Interviewer: The target is an FHA domain-containing protein from Microcystis: MITLTLLHPSQATPLQHWQFDNDQSTILVGRALDNHVVLYSAVVSRRHIEIRHNDQGDWELENLGTNGTFVNGKPIEKTAVVDGMVVRFATSGPQIQIRLIDEDEQPKLILKPLEALLADDRIQPEKDTIAS

The starting minibinder is: SRERLYDALSGLSDETLFEQYLAIAGSEEEAEELLFAIVARIRSEKEFERIFKRFIKKYGRGLSEADKEQMYYLFKADYENALAAQ

Designer: Every structure and change in binding here is computed, not measured.

Interviewer: The first candidate is I24→V + Q70→L + L74→F + D78→T. Binder I24, in helix 2, touches target R31. In helix 5, Q70 hydrogen-bonds to target Q16 and the V38 and Y40 backbone, L74 rests against L39, Y40 and P94, and D78 bonds to S41 and the A42 backbone. Is this a predicted improvement?

Designer: No, a large regression, with no reliable placement on the target. Removing polar partners of the target's backbone may be costly, though no mutation can be blamed individually.

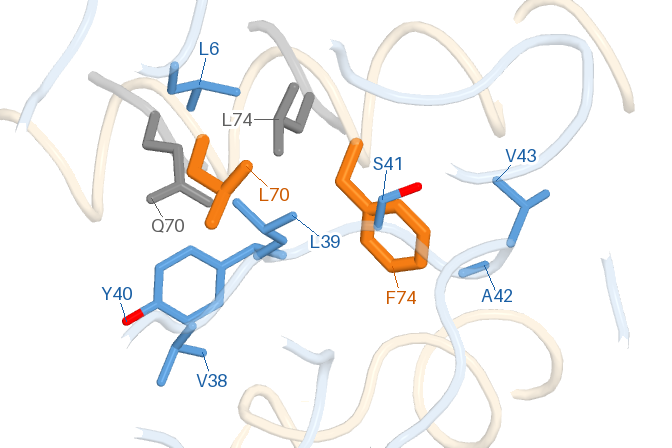
Q70→L and L74→F on the earlier pose near target L6, Y40 and S41, with old side chains gray, new ones orange and target residues blue. In every panel, a dashed line is a polar contact in that particular model; the description keeps to bonds found in a majority of the models.

Interviewer: Binder Y73, in helix 5, lies against target H8, P9 and L15. Does Y73→L make a better predicted binder?

Designer: No, it's about the same, so tyrosine stays. Leucine reaches the same residues, although binder A66, D67 and E69 lose contacts. This patch seems content with a nonaromatic hydrophobic group.

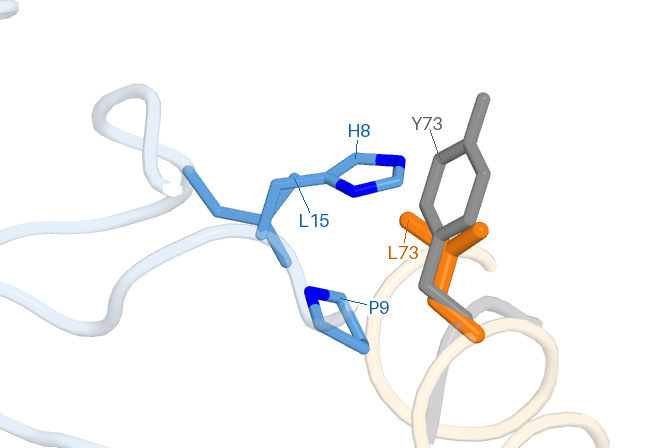
Y73→L beside target H8, P9 and L15.

Interviewer: Take L22→Y + S27→E + Q70→Y + F75→V. Binder L22 in helix 2, and Q70 and F75 in helix 5, meet target Y40, while loop residue S27 grazes target R31. Is predicted binding stronger, weaker or unchanged?

Designer: Much weaker, and no convincing pose emerges. Reshaping so much around target Y40 may spoil the fit.

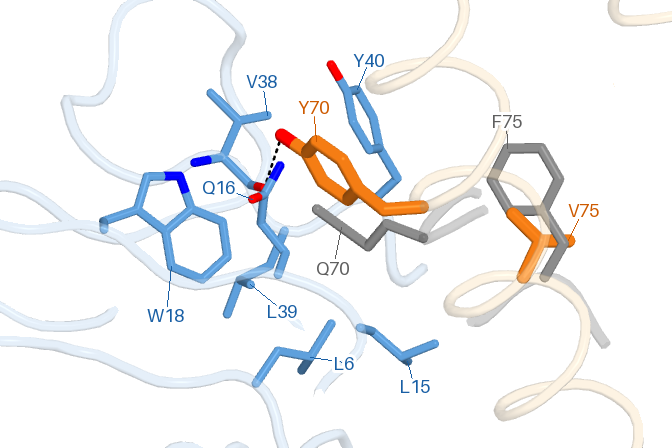
Q70→Y and F75→V near target Q16, W18 and Y40.

Interviewer: In I24→D + A25→R + Q70→I + F75→V, the newly varied position is binder A25, a loop residue brushing target R31 and R46. Where does this stand against the running best?

Designer: Behind it, by prediction. In a shifted pose, binder D24 contacts target A32 and R46, while R25 and V75 hardly engage. Binder I70 sits against target L6, Q16, W18 and Y40 but cannot supply glutamine's hydrogen bonds, which may contribute.

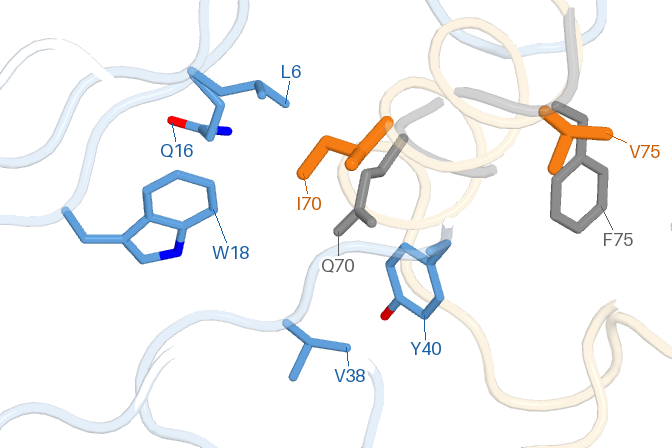
Q70→I and F75→V near target L6, Q16 and Y40, with the old binder overlaid on the new pose.

Interviewer: D78→A changes only the binder's partner for target S41 and A42. Does it improve predicted binding?

Designer: No, it's a large regression, leaving no dependable pose. Aspartate can accept hydrogen bonds from a serine hydroxyl and a backbone amide, whereas alanine's methyl cannot. Those bonds probably anchor helix 5.

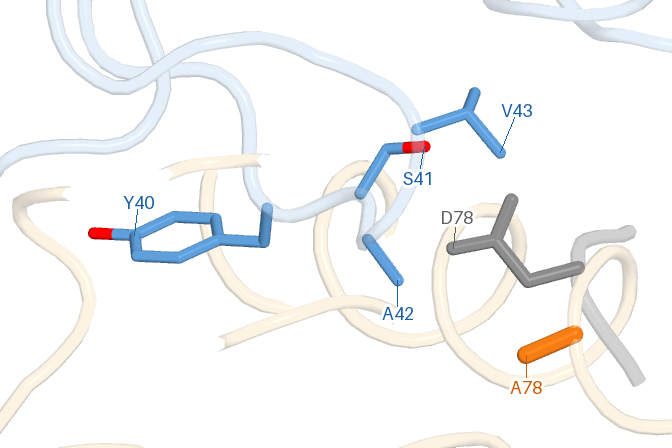
D78→A on the earlier pose beside target S41 and A42.

Interviewer: A31→M + Q70→A + L74→V + D78→Y alters those helix 5 contacts along with binder A31, which meets target A42 from helix 3. Is it expected to bind better?

Designer: No, far worse, and its placement is uncertain. Losing D78 could be enough, and the shorter side chains at 70 and 74 may also leave gaps.

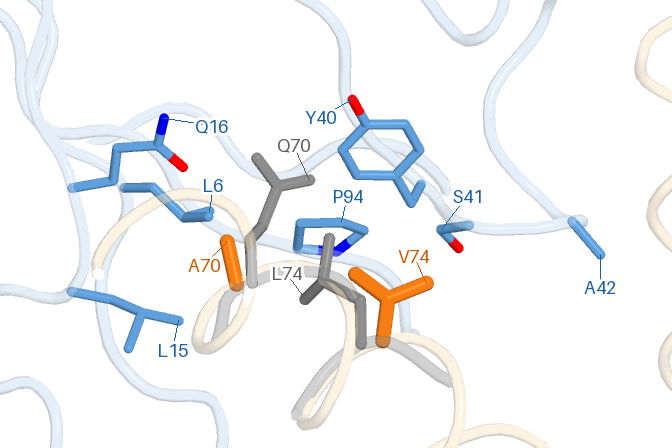
Q70→A and L74→V on the earlier pose near target L6, Q16, Y40 and P94.

Interviewer: Consider Y21→M + G26→D + D67→W + L74→W. Binder Y21 in helix 2, G26 in a loop and D67 in helix 5 hydrogen-bond to target A42, R46 and Q16 respectively, and L74 adjoins target Y40. Stronger, weaker or unchanged?

Designer: Predicted to be much weaker, without a trustworthy pose. The tryptophans may crowd the surface around target Y40, but their effects aren't isolated.

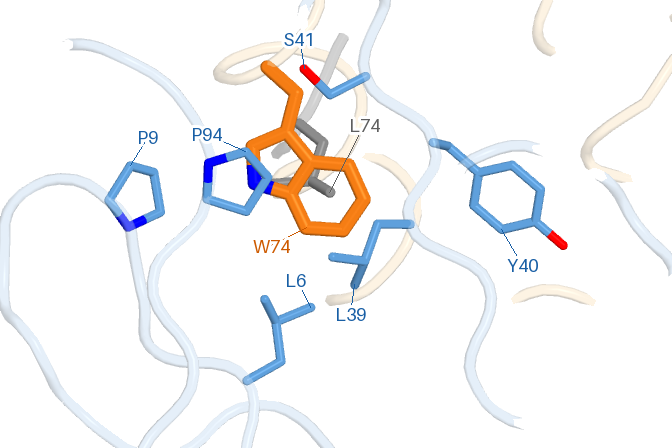
L74→W among target L39, Y40 and P94.

Interviewer: I24→K + E28→I + Q70→E + Y73→W revisits familiar contacts and includes binder E28, which bonds to target S45 and T66 from helix 3. Where does it stand relative to the running best?

Designer: Far behind in the prediction, with no settled arrangement. One possible cause is that glutamate at 70 lacks glutamine's side-chain hydrogen-bond donor.

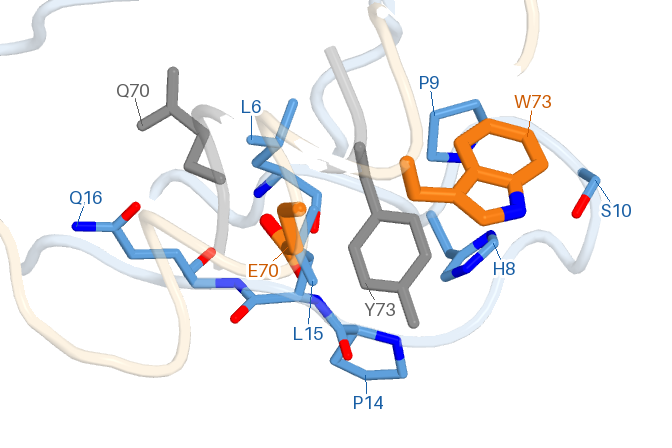
Q70→E and Y73→W on the earlier pose near target H8, P9, L15 and Q16.

Interviewer: Next is R2→S + A8→N + K46→E + D67→E. Binder R2 and A8 in helix 1 and K46 in helix 4 have no lasting target contact, while D67 engages target Q16 and Y40. Is this an improvement?

Designer: Yes, a predicted improvement, and it becomes the running best. E67 only skims target Y40, and the pose shifts. Binder Y21 and G26 lose contacts, while in helix 3, E29 meets target L33 and forms a salt bridge with R46, and E32 reaches target Y40. That helix's new engagement may explain the gain, but no single mutation earns the credit.

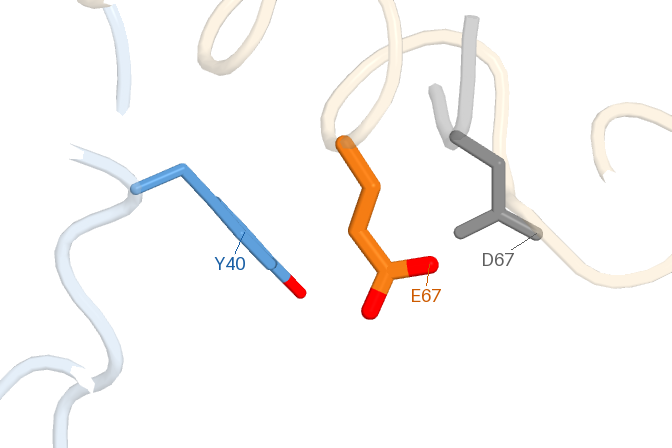
D67→E beside target Y40, with the old binder overlaid on the new pose.

Interviewer: Binder S44 is in a loop without sustained target contact. Does S44→T make a better binder?

Designer: No, predicted binding is essentially the same, so serine stays. Threonine also remains off the interface, which is probably why.

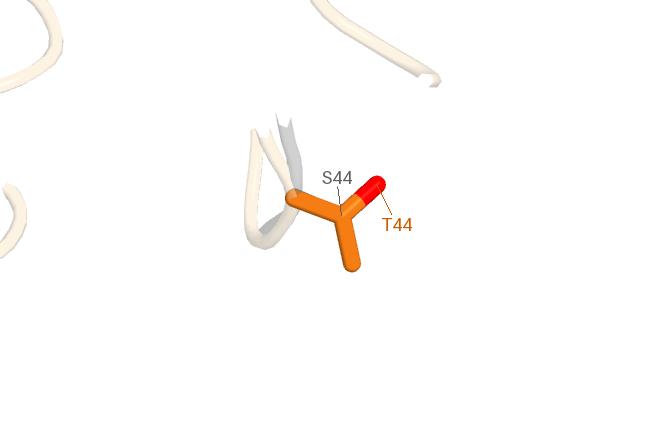
S44→T, with no target residue close enough to show.

Interviewer: Sort E32→N + F36→L + Y73→F + L74→G as stronger, weaker or unchanged. In helix 3, binder E32 touches target Y40, and F36 covers R31, Y40, S41 and A42. Binder Y73 lies by target P9, and L74 now also reaches target L6.

Designer: Much weaker, as modelled. F73 keeps tyrosine's contacts, but N32 and L36 disengage and G74 scarcely reaches target Y40. The pose shifts, breaking salt bridges to target R31 and R46. Stripping away the packing around Y40 is a plausible cause.

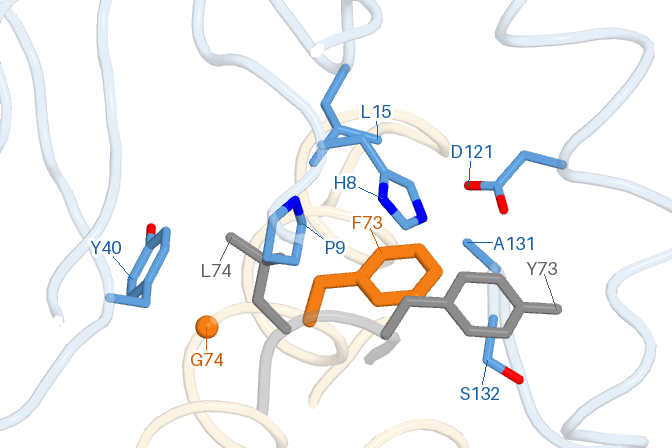
Y73→F and L74→G near target H8, P9, L15 and Y40, with the old binder overlaid on the new pose.

Interviewer: F36→R + K57→R + Q70→N + L74→F changes binder residues surrounding target Y40, plus K57, which is off the interface in helix 4. How does it compare with the running best?

Designer: It's predicted far behind, in a different pose. R36 is disengaged and R57 grazes target E126. N70 bonds to target Q16 but misses the backbone, perhaps for being shorter, and F74 trades target L39 and Y40 for P9 and L15.

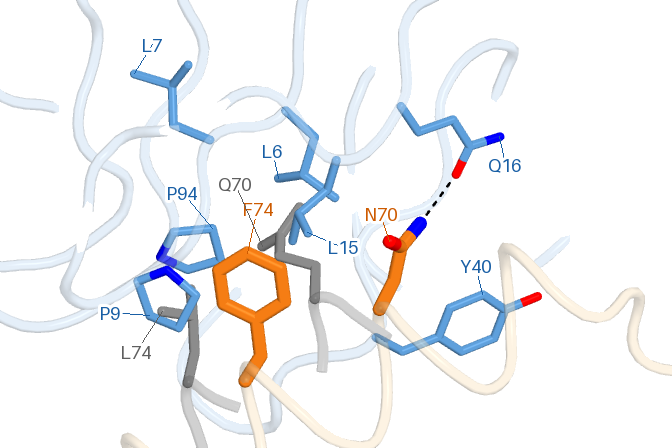
L74→F and Q70→N near target L6, P9, Q16 and Y40, with the old binder overlaid on the new pose.

Interviewer: In this running best, binder Y73 still touches target H8, P9 and L15. Is Y73→L an improvement here?

Designer: No, predicted binding is neither better nor worse, and it isn't kept. Leucine retains target P9 and L15 but loses H8, and binder E69 and L74 shed some packing. Position 73 again appears tolerant.

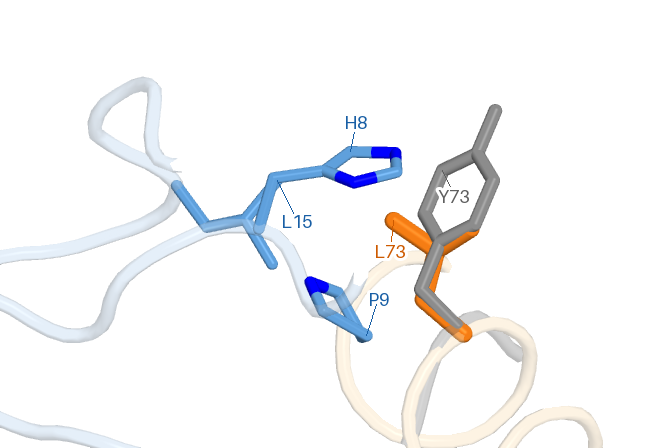
Y73→L next to target H8, P9 and L15.

Interviewer: F36→K replaces only the ring lying across target R31, Y40, S41 and A42. Does that make a better binder?

Designer: No, a worse one by prediction. Lysine finds no stable contact, binder E29 and E32 lose theirs, and Y21 and L22 regain their starting partners. A flexible, positive chain probably substitutes poorly for a broad ring beside target R31.

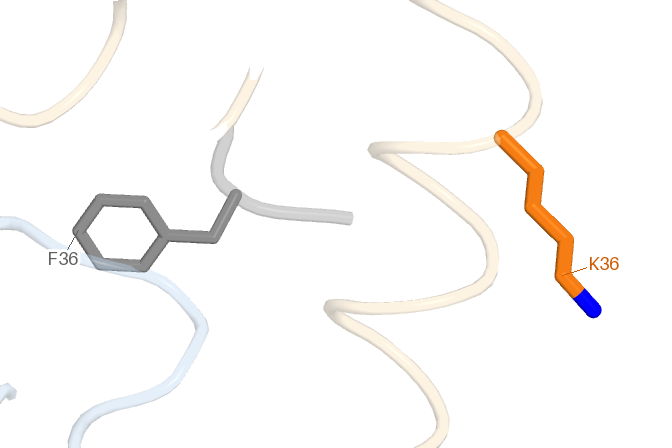
F36→K, with the old binder overlaid on the new pose and no target residue near enough to show.

Interviewer: Binder E67 only brushes target Y40. Does E67→L count as stronger, weaker or unchanged?

Designer: Much weaker in predicted binding. Leucine does settle against target Y40, but the pose shifts, binder E32 leaves Y40, and E33 loses its salt bridge to target R31. Glutamate may matter by favoring the arrangement that engages helix 3.

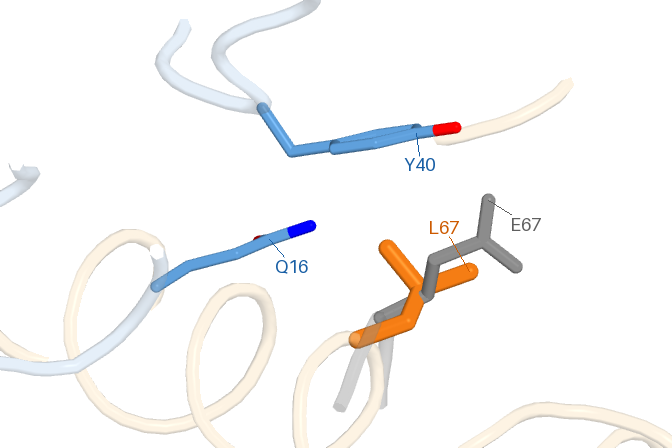
E67→L beside target Q16 and Y40.

Interviewer: Binder A85, at the end of helix 5, has no persistent target contact. Where does A85→Y stand against the running best?

Designer: Behind it, as computed. The pose is different, yet tyrosine has no persistent contact either, so the contacts don't explain the loss.

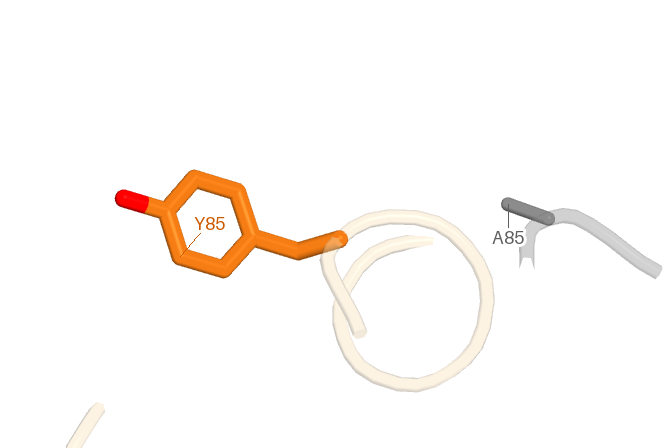
A85→Y, with the old binder overlaid on the new pose and no target residue within drawing range.

Interviewer: Take D7→E + F36→K + I38→M + N81→A. Besides F36 on target Y40, this changes binder N81 in helix 5, which bonds to target R122 and the S92 backbone. D7 in helix 1 and I38 in helix 3 are off the interface. Does binding improve?

Designer: No, a large regression is predicted. K36 disengages, the pose shifts, and A81 hardly reaches target S92. Losing asparagine's bonds may compound the cost of F36→K, though that isn't tested separately.

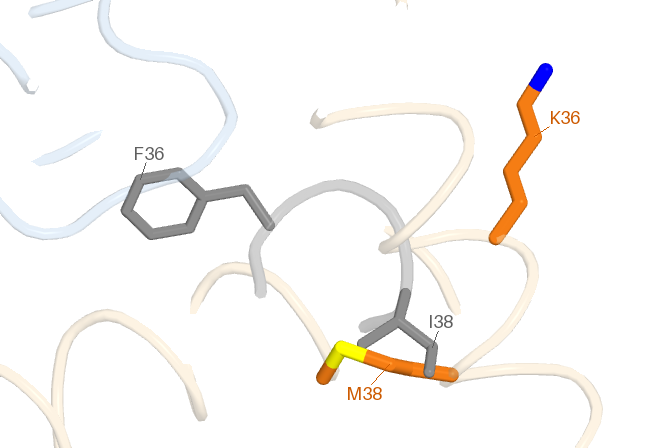
F36→K and I38→M, with the old binder overlaid on the new pose and no target residue nearby.

Interviewer: Binder F75 now makes only glancing contact with target Y40. Does F75→L make a better binder?

Designer: Yes, it's predicted to, and it becomes the running best. Leucine touches Y40 just as lightly, so the contacts offer no explanation.

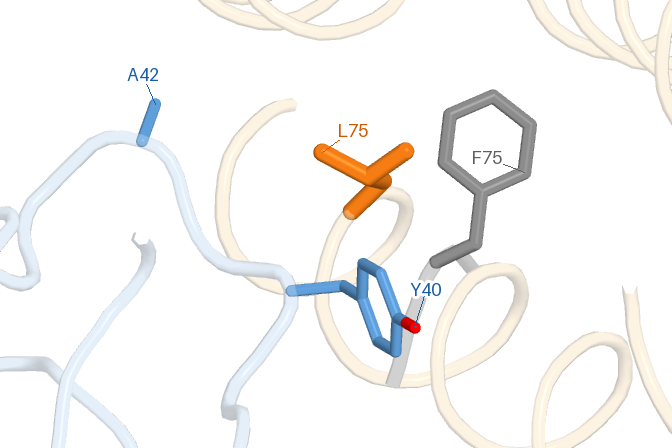
F75→L near target Y40 and A42.

Interviewer: In L9→P + T16→E + F36→K + A40→R, only binder F36 starts with steady contacts, around target Y40. L9 is in a loop, T16 in helix 2 and A40 in helix 3. Stronger, weaker or unchanged?

Designer: Much weaker, by prediction. None of the new residues holds the target, and binder E32 and E33 lose contacts as the pose shifts. F36→K probably contributes, and the others might disturb the binder's fold.

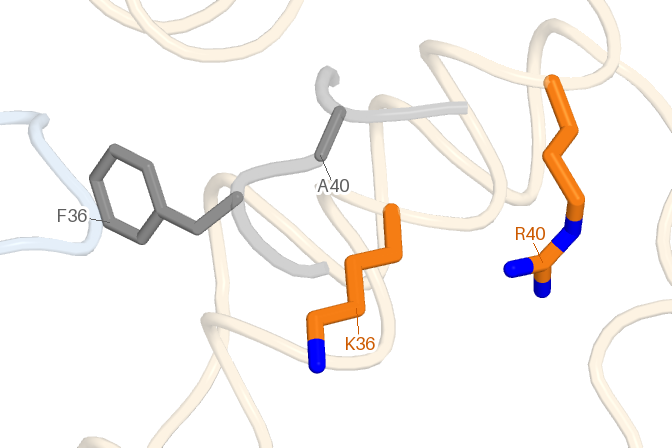
F36→K and A40→R, with the old binder overlaid on the new pose and no target residue close enough to draw.

Interviewer: Which design is best overall?

Designer: The one carrying R2→S + A8→N + K46→E + D67→E + F75→L. It has a confidently modelled interface and is predicted to bind far better than the start: SSERLYDNLSGLSDETLFEQYLAIAGSEEEAEELLFAIVARIRSEEEFERIFKRFIKKYGRGLSEAEKEQMYYLLKADYENALAAQ

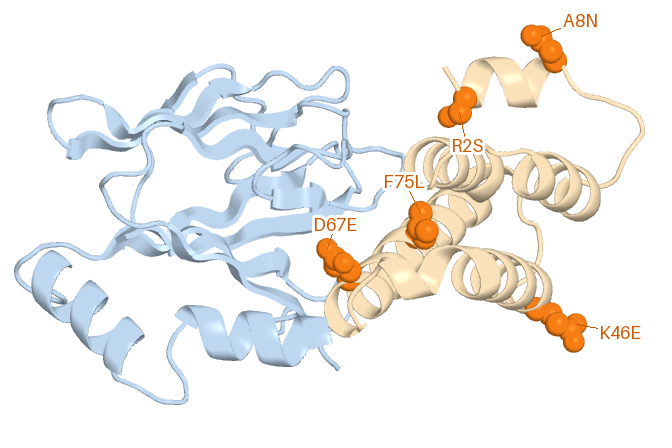
The whole final complex, with the target pale blue, the binder pale orange and side chains that differ from the start as orange spheres.

Interviewer: What does this target want from a binder?

Designer: The predictions favor helices 3 and 5 gathered around target Y40. On helix 5, they favor aspartate at 78 bonding to target S41 and A42, glutamine at 70 bonding to Q16 and the V38 and Y40 backbone, and leucine at 74 against L6, L39, Y40 and P94. Binder M71 adds packing, and N81 bonds to the target S92 backbone. The case for D78 is the most direct, since 70, 74 and 81 change only alongside other positions.

On helix 3, they favor phenylalanine at 36 with nearby glutamates: E29 and E32 against target L33, and E33 paired with target R31 and R46. Position 73 accepts tyrosine or leucine, while glutamate at 67 and leucine at 75 are preferred despite modest contacts. The things to avoid are removing the hydrogen-bonding group at 78, putting a positive charge at 36, placing leucine at 67, and assuming that a position off the interface, such as 85, can take a bulky residue freely.